Mutating a minibinder against a periplasmic heavy metal sensor

The target was a periplasmic heavy metal sensor from Sulfurimonas, with the sequence: MKKTLLTLLTATMLLTGVSTLLNANQGDKAAKPFLIQGKLPHLTMMVKILWDDEDLALTPEQKTKLLTIRKHTMGTAKTLKIQIIKLENEVVKRSNENAKPASLKALVDDIAKLRAEATMVHLDCIYDTRMILSEDQLYVVE

The starting design was a 63-residue minibinder: MEFKSEEERLARKAFVKKAIDTLEEEVEEGFISESELYEKADALGLTESEVEDYLERRLEAAQ

Structure prediction before any mutation:
């Protein structure tokens, strides 16, 4: 499914520039901004995918709160990611210019702090989402 | 033809749209990888024909 799905879609849509799935690959995706990789759930993503699922059965009040959480999380993480990329590019540039490693420490420390902030944003999102959903609803999304 | 059958087909198409758009947003923003997108699509039960149909409709609508 994985490789075949994208390959089939690309071949089928070549004439019209099927770039939406491929456009998702053209965004700034150099590195995820988080420190913890692949072990934490992506609850806001699953909630959005299952927005109208009859088993999830989100109420209008829950939908309002969950949209607020998602907008904050995605927006904040995006801002942090942009800052991280900028600093990483500067480190790479100065390293390529043979800067002494000690002179790069402040930039590296700033990158670590931003990545920690992004990780906390993700953890806050998970916690806030769990507080809004019932145990039965959490079973659907987790 | 029952109205429920048509509603079920439209609901499935809406789900396929929602899932693909959401997965693409997550990849674009860098929160999941392209590989993770494919794994999640498969886990959600999206078929190749469902995705193909949606992308074709989306391309036609963009024209």
């Amino acid at each position: 499914m994985k490789k075949t799905l994208l390959t089939l879609l690309t071949a089928t849509m070549l004439l019209t520039g099927v770039s939406t799935l491929l456009n998702a690959n053209q965004g700034d995706k150099a590195a995820k901004p988080f420190l913890i990789q692949g072990k934490l759930p992506h609850l806001t993503m699953m909630v959005k995918i299952l927005w109208d699922d009859e088993d999830l059965a989100l109420t209008p009040e829950q939908k309002t709160k969950l949209l607020t959480i998602r907008k904050h999380t995605m927006g904040t993480a995006k801002t942090l990611k942009i800052q991280i990329i900028k600093l990483e590019n500067e480190v790479v540039k100065r390293s390529n210019e043979n800067a002494k490693p000690a002179s790069l420490k402040a930039l590296v420390d700033d990158i670590a702090k931003l990545r920690a902030e992004a990780t906390m944003v993700h953890l806050d999102c998970i916690y806030d989402t769990r507080m809004i959903l019932s145990e039965d609803q959490l079973y659907v999304v987790e | 033809m029952e109205f429920k059958s048509e509603e079920e087909r439209l609901a499935r198409k809406a789900f396929v749209k929602k899932a693909i758009d959401t997965l693409e947003e997550e990849v674009e923003e860098g929160f999941i990888s392209e590989s993770e997108l494919y794994e999640k699509a498969d886990a959600l039960g999206l078929t190749e024909s469902e995705v193909e149909d949606y992308l074709e409709r989306r391309l036609e609508a963009a024209q």

The site on the target combined helical and loop residues. Its helices presented the hydrophobic M45, M46, I49, L50, M74 and A77 alongside the basic K48, R70, K78 and K81, while its loops supplied K32, P33, F34 and H42. The binder met this surface mainly with its first two helices and the loop between them. Each trial placed a mutation in the current lead, initially the starting design, and compared the two. All structures and binding effects described here were computed, and none was measured.

In the first trial, F15N, in the binder's first helix, was predicted to disfavor binding strongly. F15 had rested against the target's I49, and with asparagine in its place no reliable complex could be modelled. A small polar amide was probably a poor substitute for a ring that covered a hydrophobic side chain. F15 was retained.

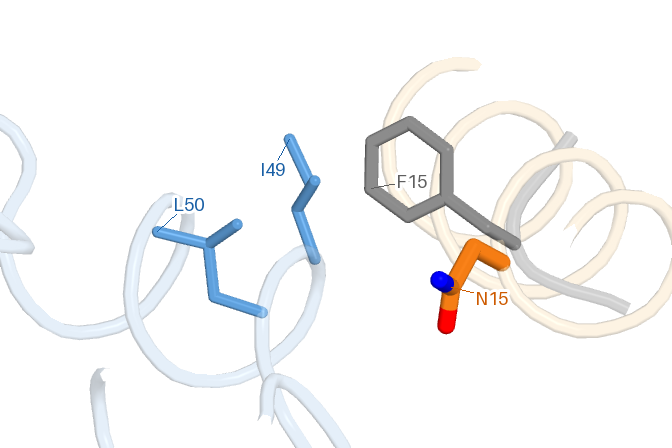
F15N laid onto the lead's pose near target I49 and L50, with the old side chain gray, the new one orange and the target's residues blue. These views use one predicted model apiece and draw its polar contacts as dashes; the text counts only contacts that most of the models share.

The binder was next altered by K40Y, in its second helix. Its predicted grip on the target was thereby tightened. The lysine had lain against the target's M45, whereas the tyrosine reached both M45 and M46. The binder also shifted, giving up contacts with L5, L6 and L9 near the target's N-terminus. Methionines pack well against aromatic rings, which may explain the gain. This variant became the current lead.

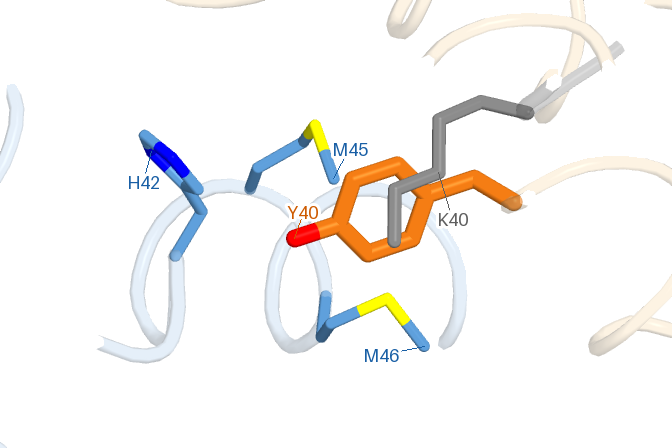
K40Y beside target H42, M45 and M46.

The computed affinity conferred by Y40M fell far below that of the current lead. The tyrosine's contacts with target M45 and M46 gave way to a model with no dependable placement of the binder. Methionine is hydrophobic but, like the original lysine, slender and flexible, so the advantage of tyrosine seemed to lie in its broad, rigid ring. Y40 stayed.

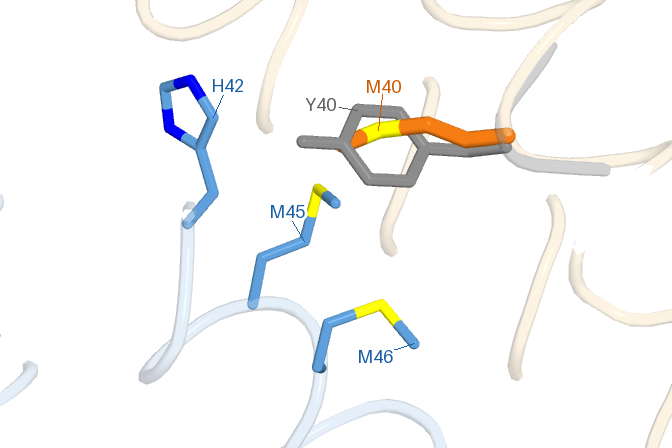
Y40M laid onto the lead's pose near target H42, M45 and M46.

For F31G, in the loop after the binder's first helix, the prediction was much worse. F31 had nestled among the target's P33, F34, M74 and A77, and the glycine variant found no convincing binding position. Removing the side chain presumably emptied this hydrophobic pocket and made the loop more flexible. The mutation was discarded.

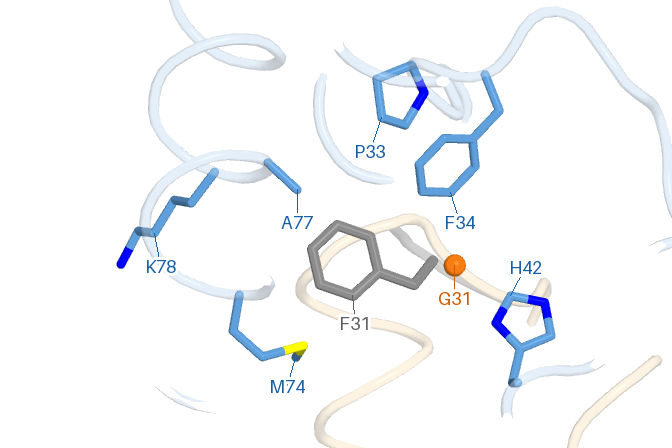
F31G laid onto the lead's pose among target P33, F34, M74 and A77.

F31Y, at the same loop position, was predicted to weigh heavily against binding. Although the ring that had contacted target P33, F34, M74 and A77 was preserved, the complex could no longer be modelled with confidence. The pocket may have lacked either room or a hydrogen-bonding partner for the added hydroxyl. Phenylalanine was kept.

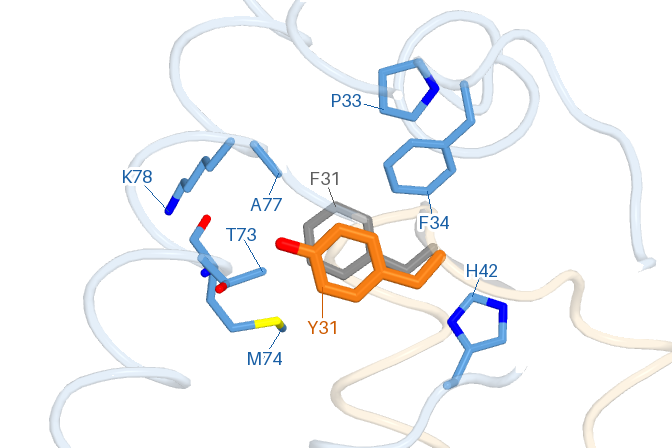
F31Y laid onto the lead's pose among target F34, T73, M74 and A77.

Introducing E26Y into the binder's first helix strengthened its modelled hold on the target. The glutamate had touched the target's M45 and M74 and formed a salt bridge with R70. Tyrosine gave up that bridge, kept both methionine contacts, and added hydrogen bonds to target T44 and the backbone of M45. A ring with a polar tip apparently suited this partly hydrophobic spot better than a charge did. The current lead now carried K40Y and E26Y.

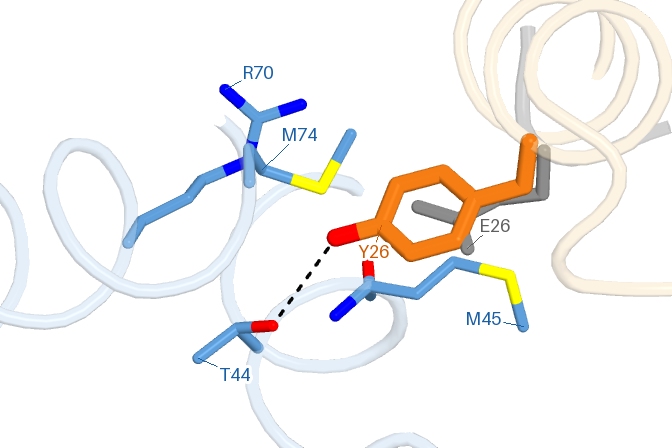
E26Y with target T44, M45, R70 and M74.

With E25W, the expected affinity roughly equalled that of the current lead. The binder's first helix exchanged a salt bridge to target K48 for tryptophan packing against target M74. Elsewhere, binder Y40 gained a hydrogen bond to the backbone of target H42, while binder Y26 lost its bond to T44. The gains and losses may have cancelled, and E25 was left in place.

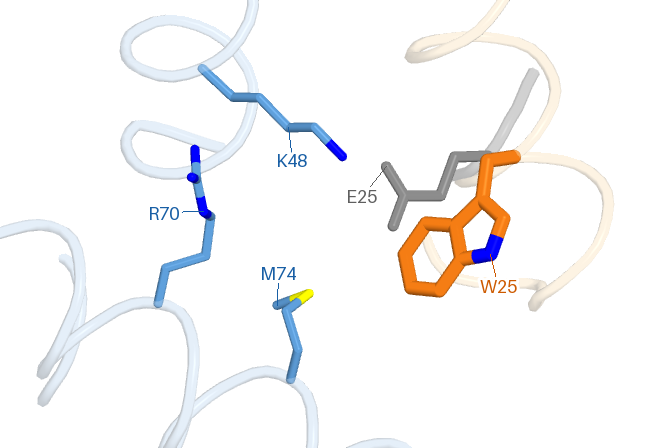
E25W near target K48, R70 and M74.

The computed verdict on F15Y was, in a word, worse. In the current lead, F15 lay against the target's I49 and L50, but the tyrosine only grazed them. Taken with the larger penalty for asparagine, this suggested that the patch preferred a wholly nonpolar partner, with even a hydroxyl on the ring carrying a cost. The mutation was not adopted.

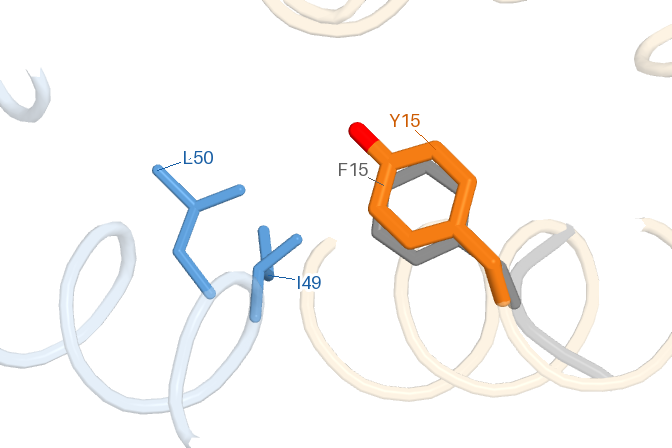
F15Y beside target I49 and L50, with the earlier binder laid onto the new pose.

I32Y, within the binder's loop, was predicted to disfavor binding sharply. The isoleucine had fitted against the target's H42 and M45, whereas the tyrosine variant yielded no trustworthy complex. A long, flat ring was probably difficult to accommodate where a compact, branched side chain had sat. I32 remained.

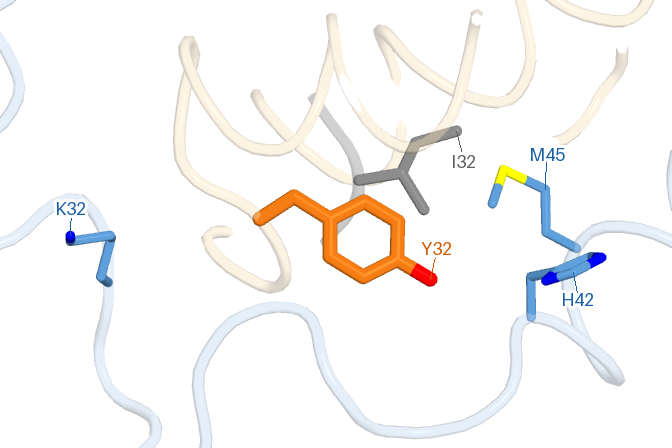
I32Y near target K32, H42 and M45.

The binder's second helix was then altered by E36D, which left its predicted grip about as it was. E36 had formed a salt bridge with the target's K32. The shorter aspartate kept the charge but made no persistent contact with the target, while binder Y26 picked up a hydrogen bond to target R70. The bridge appeared dispensable, although the new bond could have offset its loss. The current lead was unchanged.

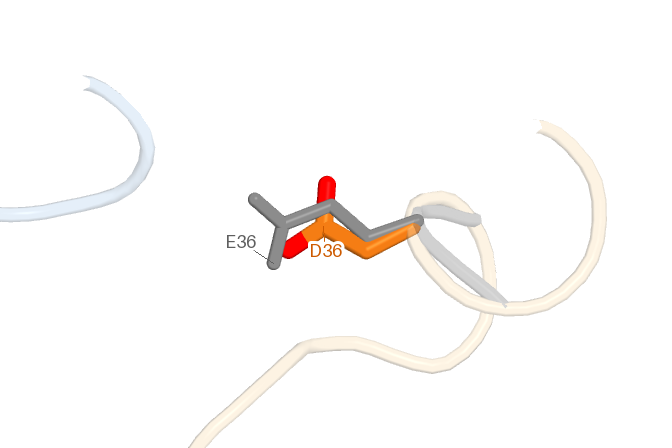
E36D with the earlier binder laid onto the new pose and no target residue near enough to be drawn.

The affinity computed for E36T was likewise level with that of the current lead. Threonine removed the charge along with the bridge to target K32 and found no lasting partner. Binder Y40 gained a hydrogen bond to the backbone of target H42, and binder Y26 lost the one to T44. Together, the two substitutions implied that this ion pair contributed little, as is common when water can compete for the charges. E36 was retained.

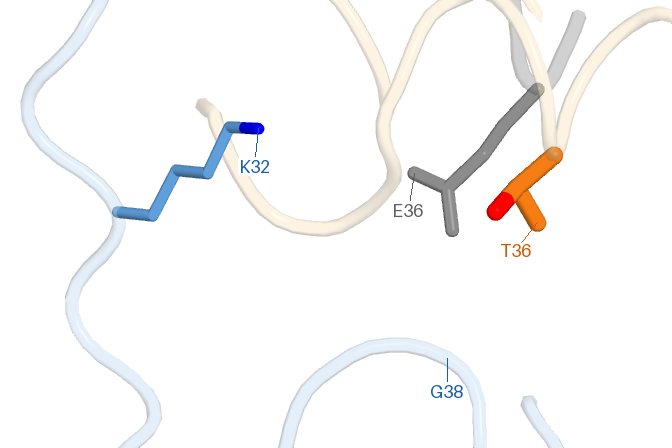
E36T near target K32 and G38.

The prediction for F31I could be summed up as neutral. Isoleucine kept the phenylalanine's contacts with target F34 and M74, lost those with P33 and A77, and added one with H42. Binder E29 now touched M74 and lost a salt bridge to K81, and binder Y40 settled against H42. The pocket thus seemed able to accept a sizeable nonpolar side chain without a ring. Isoleucine offered no clear advantage, so F31 stayed.

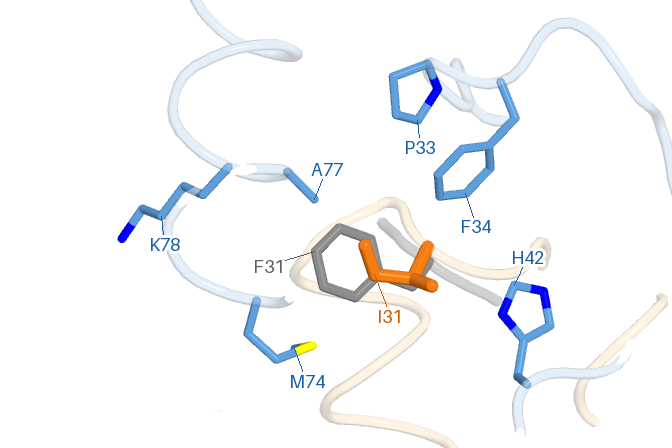
F31I among target P33, F34, H42, M74 and A77.

E29H, near the end of the binder's first helix, had an essentially neutral influence on predicted binding. The glutamate had lain against target K78 and formed salt bridges with both K78 and K81. Histidine lost these bridges but kept the K78 packing and a backbone hydrogen bond to K81, and both it and binder E25 now touched target M74. A negative charge was apparently unnecessary here despite the neighboring lysines. The mutation was not carried forward.

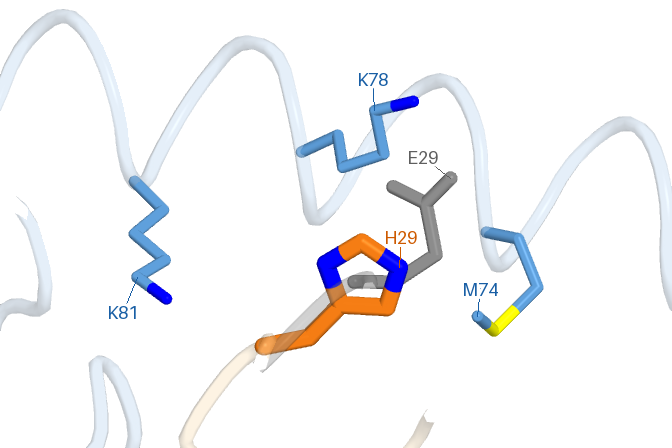
E29H with target M74, K78 and K81.

When the binder was altered by F31V, its modelled grip was greatly loosened. The phenylalanine's packing against target P33, F34, M74 and A77 was replaced by no credible binding arrangement. Valine is just one carbon smaller than the tolerated isoleucine, which suggested that the pocket required a minimum of nonpolar bulk. F31 was again kept.

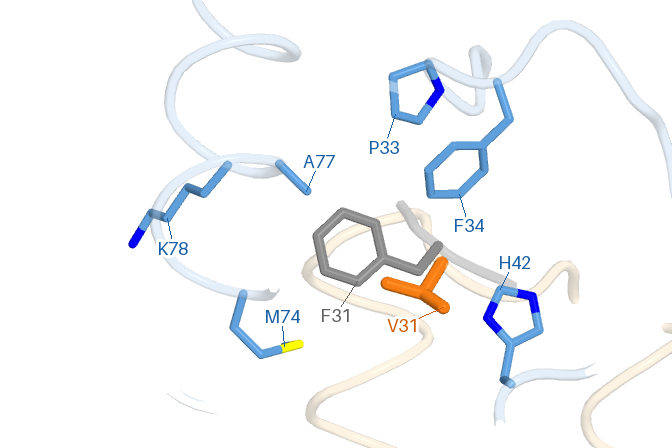
F31V laid onto the lead's pose among target P33, F34, M74 and A77.

The predicted affinity conferred by E29A far exceeded that of the current lead. Alanine gave up the salt bridges to target K78 and K81 and sat against M74 and K78, and the binder shifted. The backbone hydrogen bond to K81 now came from binder E28, binder T22 reached target M45, and binder F31 exchanged its contact with P33 for one with H42. Since histidine had also removed the charge without benefit, alanine's small size was the likelier cause, perhaps letting the helix seat more snugly. Its strong helix propensity may also have helped. E29A joined K40Y and E26Y in the current lead.

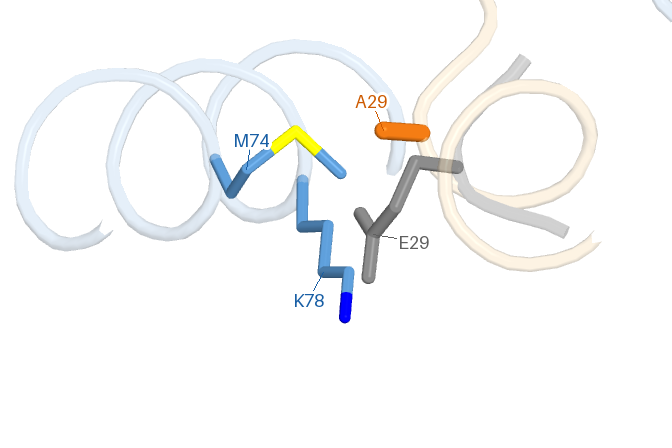
E29A beside target M74 and K78, with the earlier binder laid onto the new pose.

I32W, in the binder's loop, came out much worse in the prediction. I32 had still been resting on the target's H42 and M45, and with tryptophan the binder could not be placed reliably. This echoed the tyrosine result and supported the inference that the space was too restricted for a large aromatic group. Isoleucine was retained.

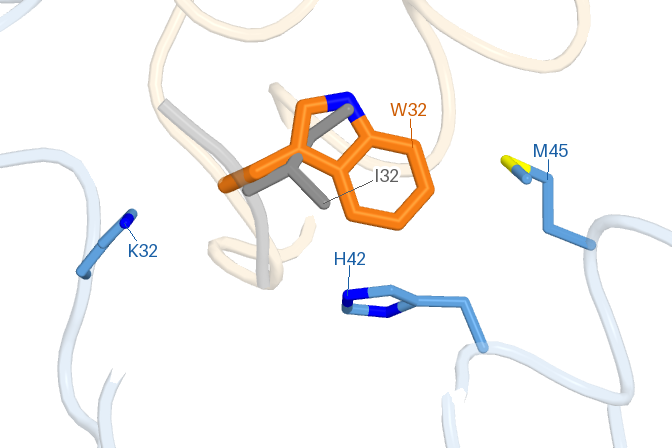
I32W near target K32, H42 and M45.

F31N, in the same loop, was predicted to disfavor binding markedly. In the current lead, F31 was surrounded by target F34, H42, T73, M74, A77 and H122. Asparagine lost all this packing and kept only the backbone hydrogen bond to H42. The binder moved, bringing its K18 against target I49 but breaking the contact of its T22 with M45 and the hydrogen bond of its Y26 to T44. A small polar side chain presumably could not anchor the loop in the pocket, and the mutation was dropped.

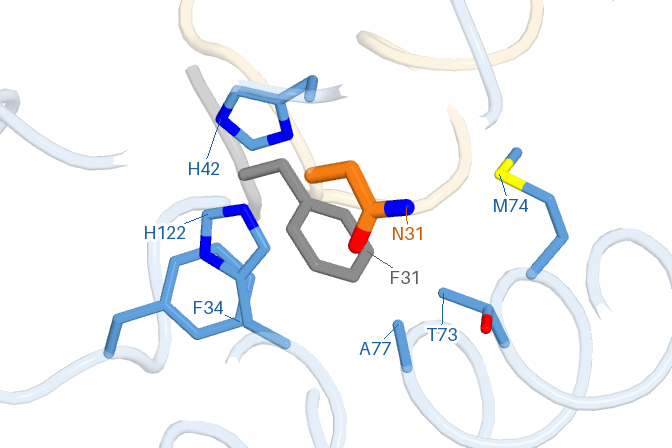
F31N among target F34, H42, T73, M74, A77 and H122.

The binder's third helix was altered by L59F, and its expected hold on the target was little changed. Neither leucine nor phenylalanine maintained a contact with the target, although the modelled pose shifted. The position had touched target T16 in the starting design but now seemed to lie outside the working interface. L59 was kept.

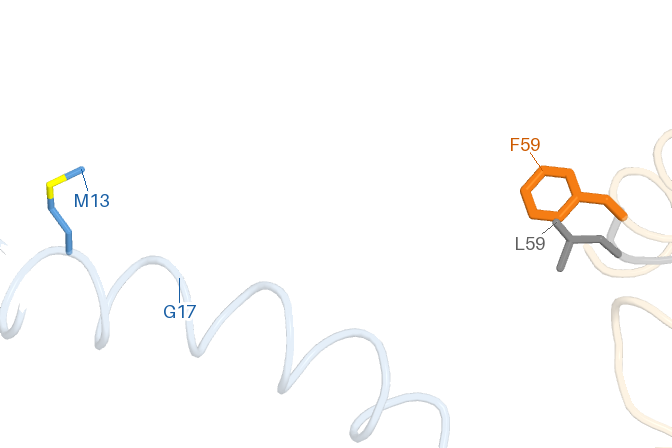
L59F near target M13 and G17.

The best design overall carried E26Y, E29A and K40Y. Its interface was modelled with confidence, and it was predicted to bind far better than the starting design. Its sequence was: MEFKSEEERLARKAFVKKAIDTLEEYVEAGFISESELYEYADALGLTESEVEDYLERRLEAAQ

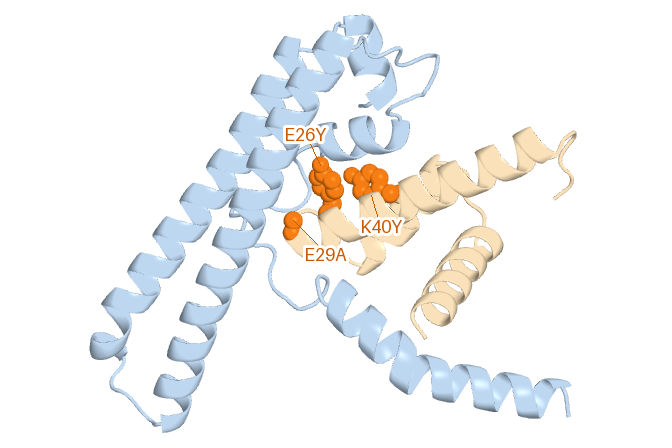
The final complex, with the target pale blue, the binder pale orange and the side chains that differ from the start shown as orange spheres.

The predictions favored a binder that covered this target's hydrophobic surface with closely fitted side chains. Binder position 31 needed a sizeable nonpolar residue for the pocket around target F34, M74 and A77. Phenylalanine served, as did isoleucine when tried before E29A, whereas glycine, valine, asparagine and tyrosine were strongly disfavored. Position 32 favored isoleucine over large aromatics against target H42 and M45, and position 15 favored phenylalanine over more polar residues against I49. Tyrosine was preferred at position 40, over target M45 and M46, and at position 26, where it combined methionine packing with hydrogen bonding. Position 29 did best with a small alanine against target M74 and K78.

The target's basic residues were a poor guide to what the models rewarded. Salt bridges from binder positions 25 and 36 could be lost with little predicted effect, and those from 26 and 29 were given up in mutations that improved predicted binding. The changes to avoid were those that underfilled the pocket at 31, crowded position 32, removed the ring at 40, or added polar groups at 15 or 31.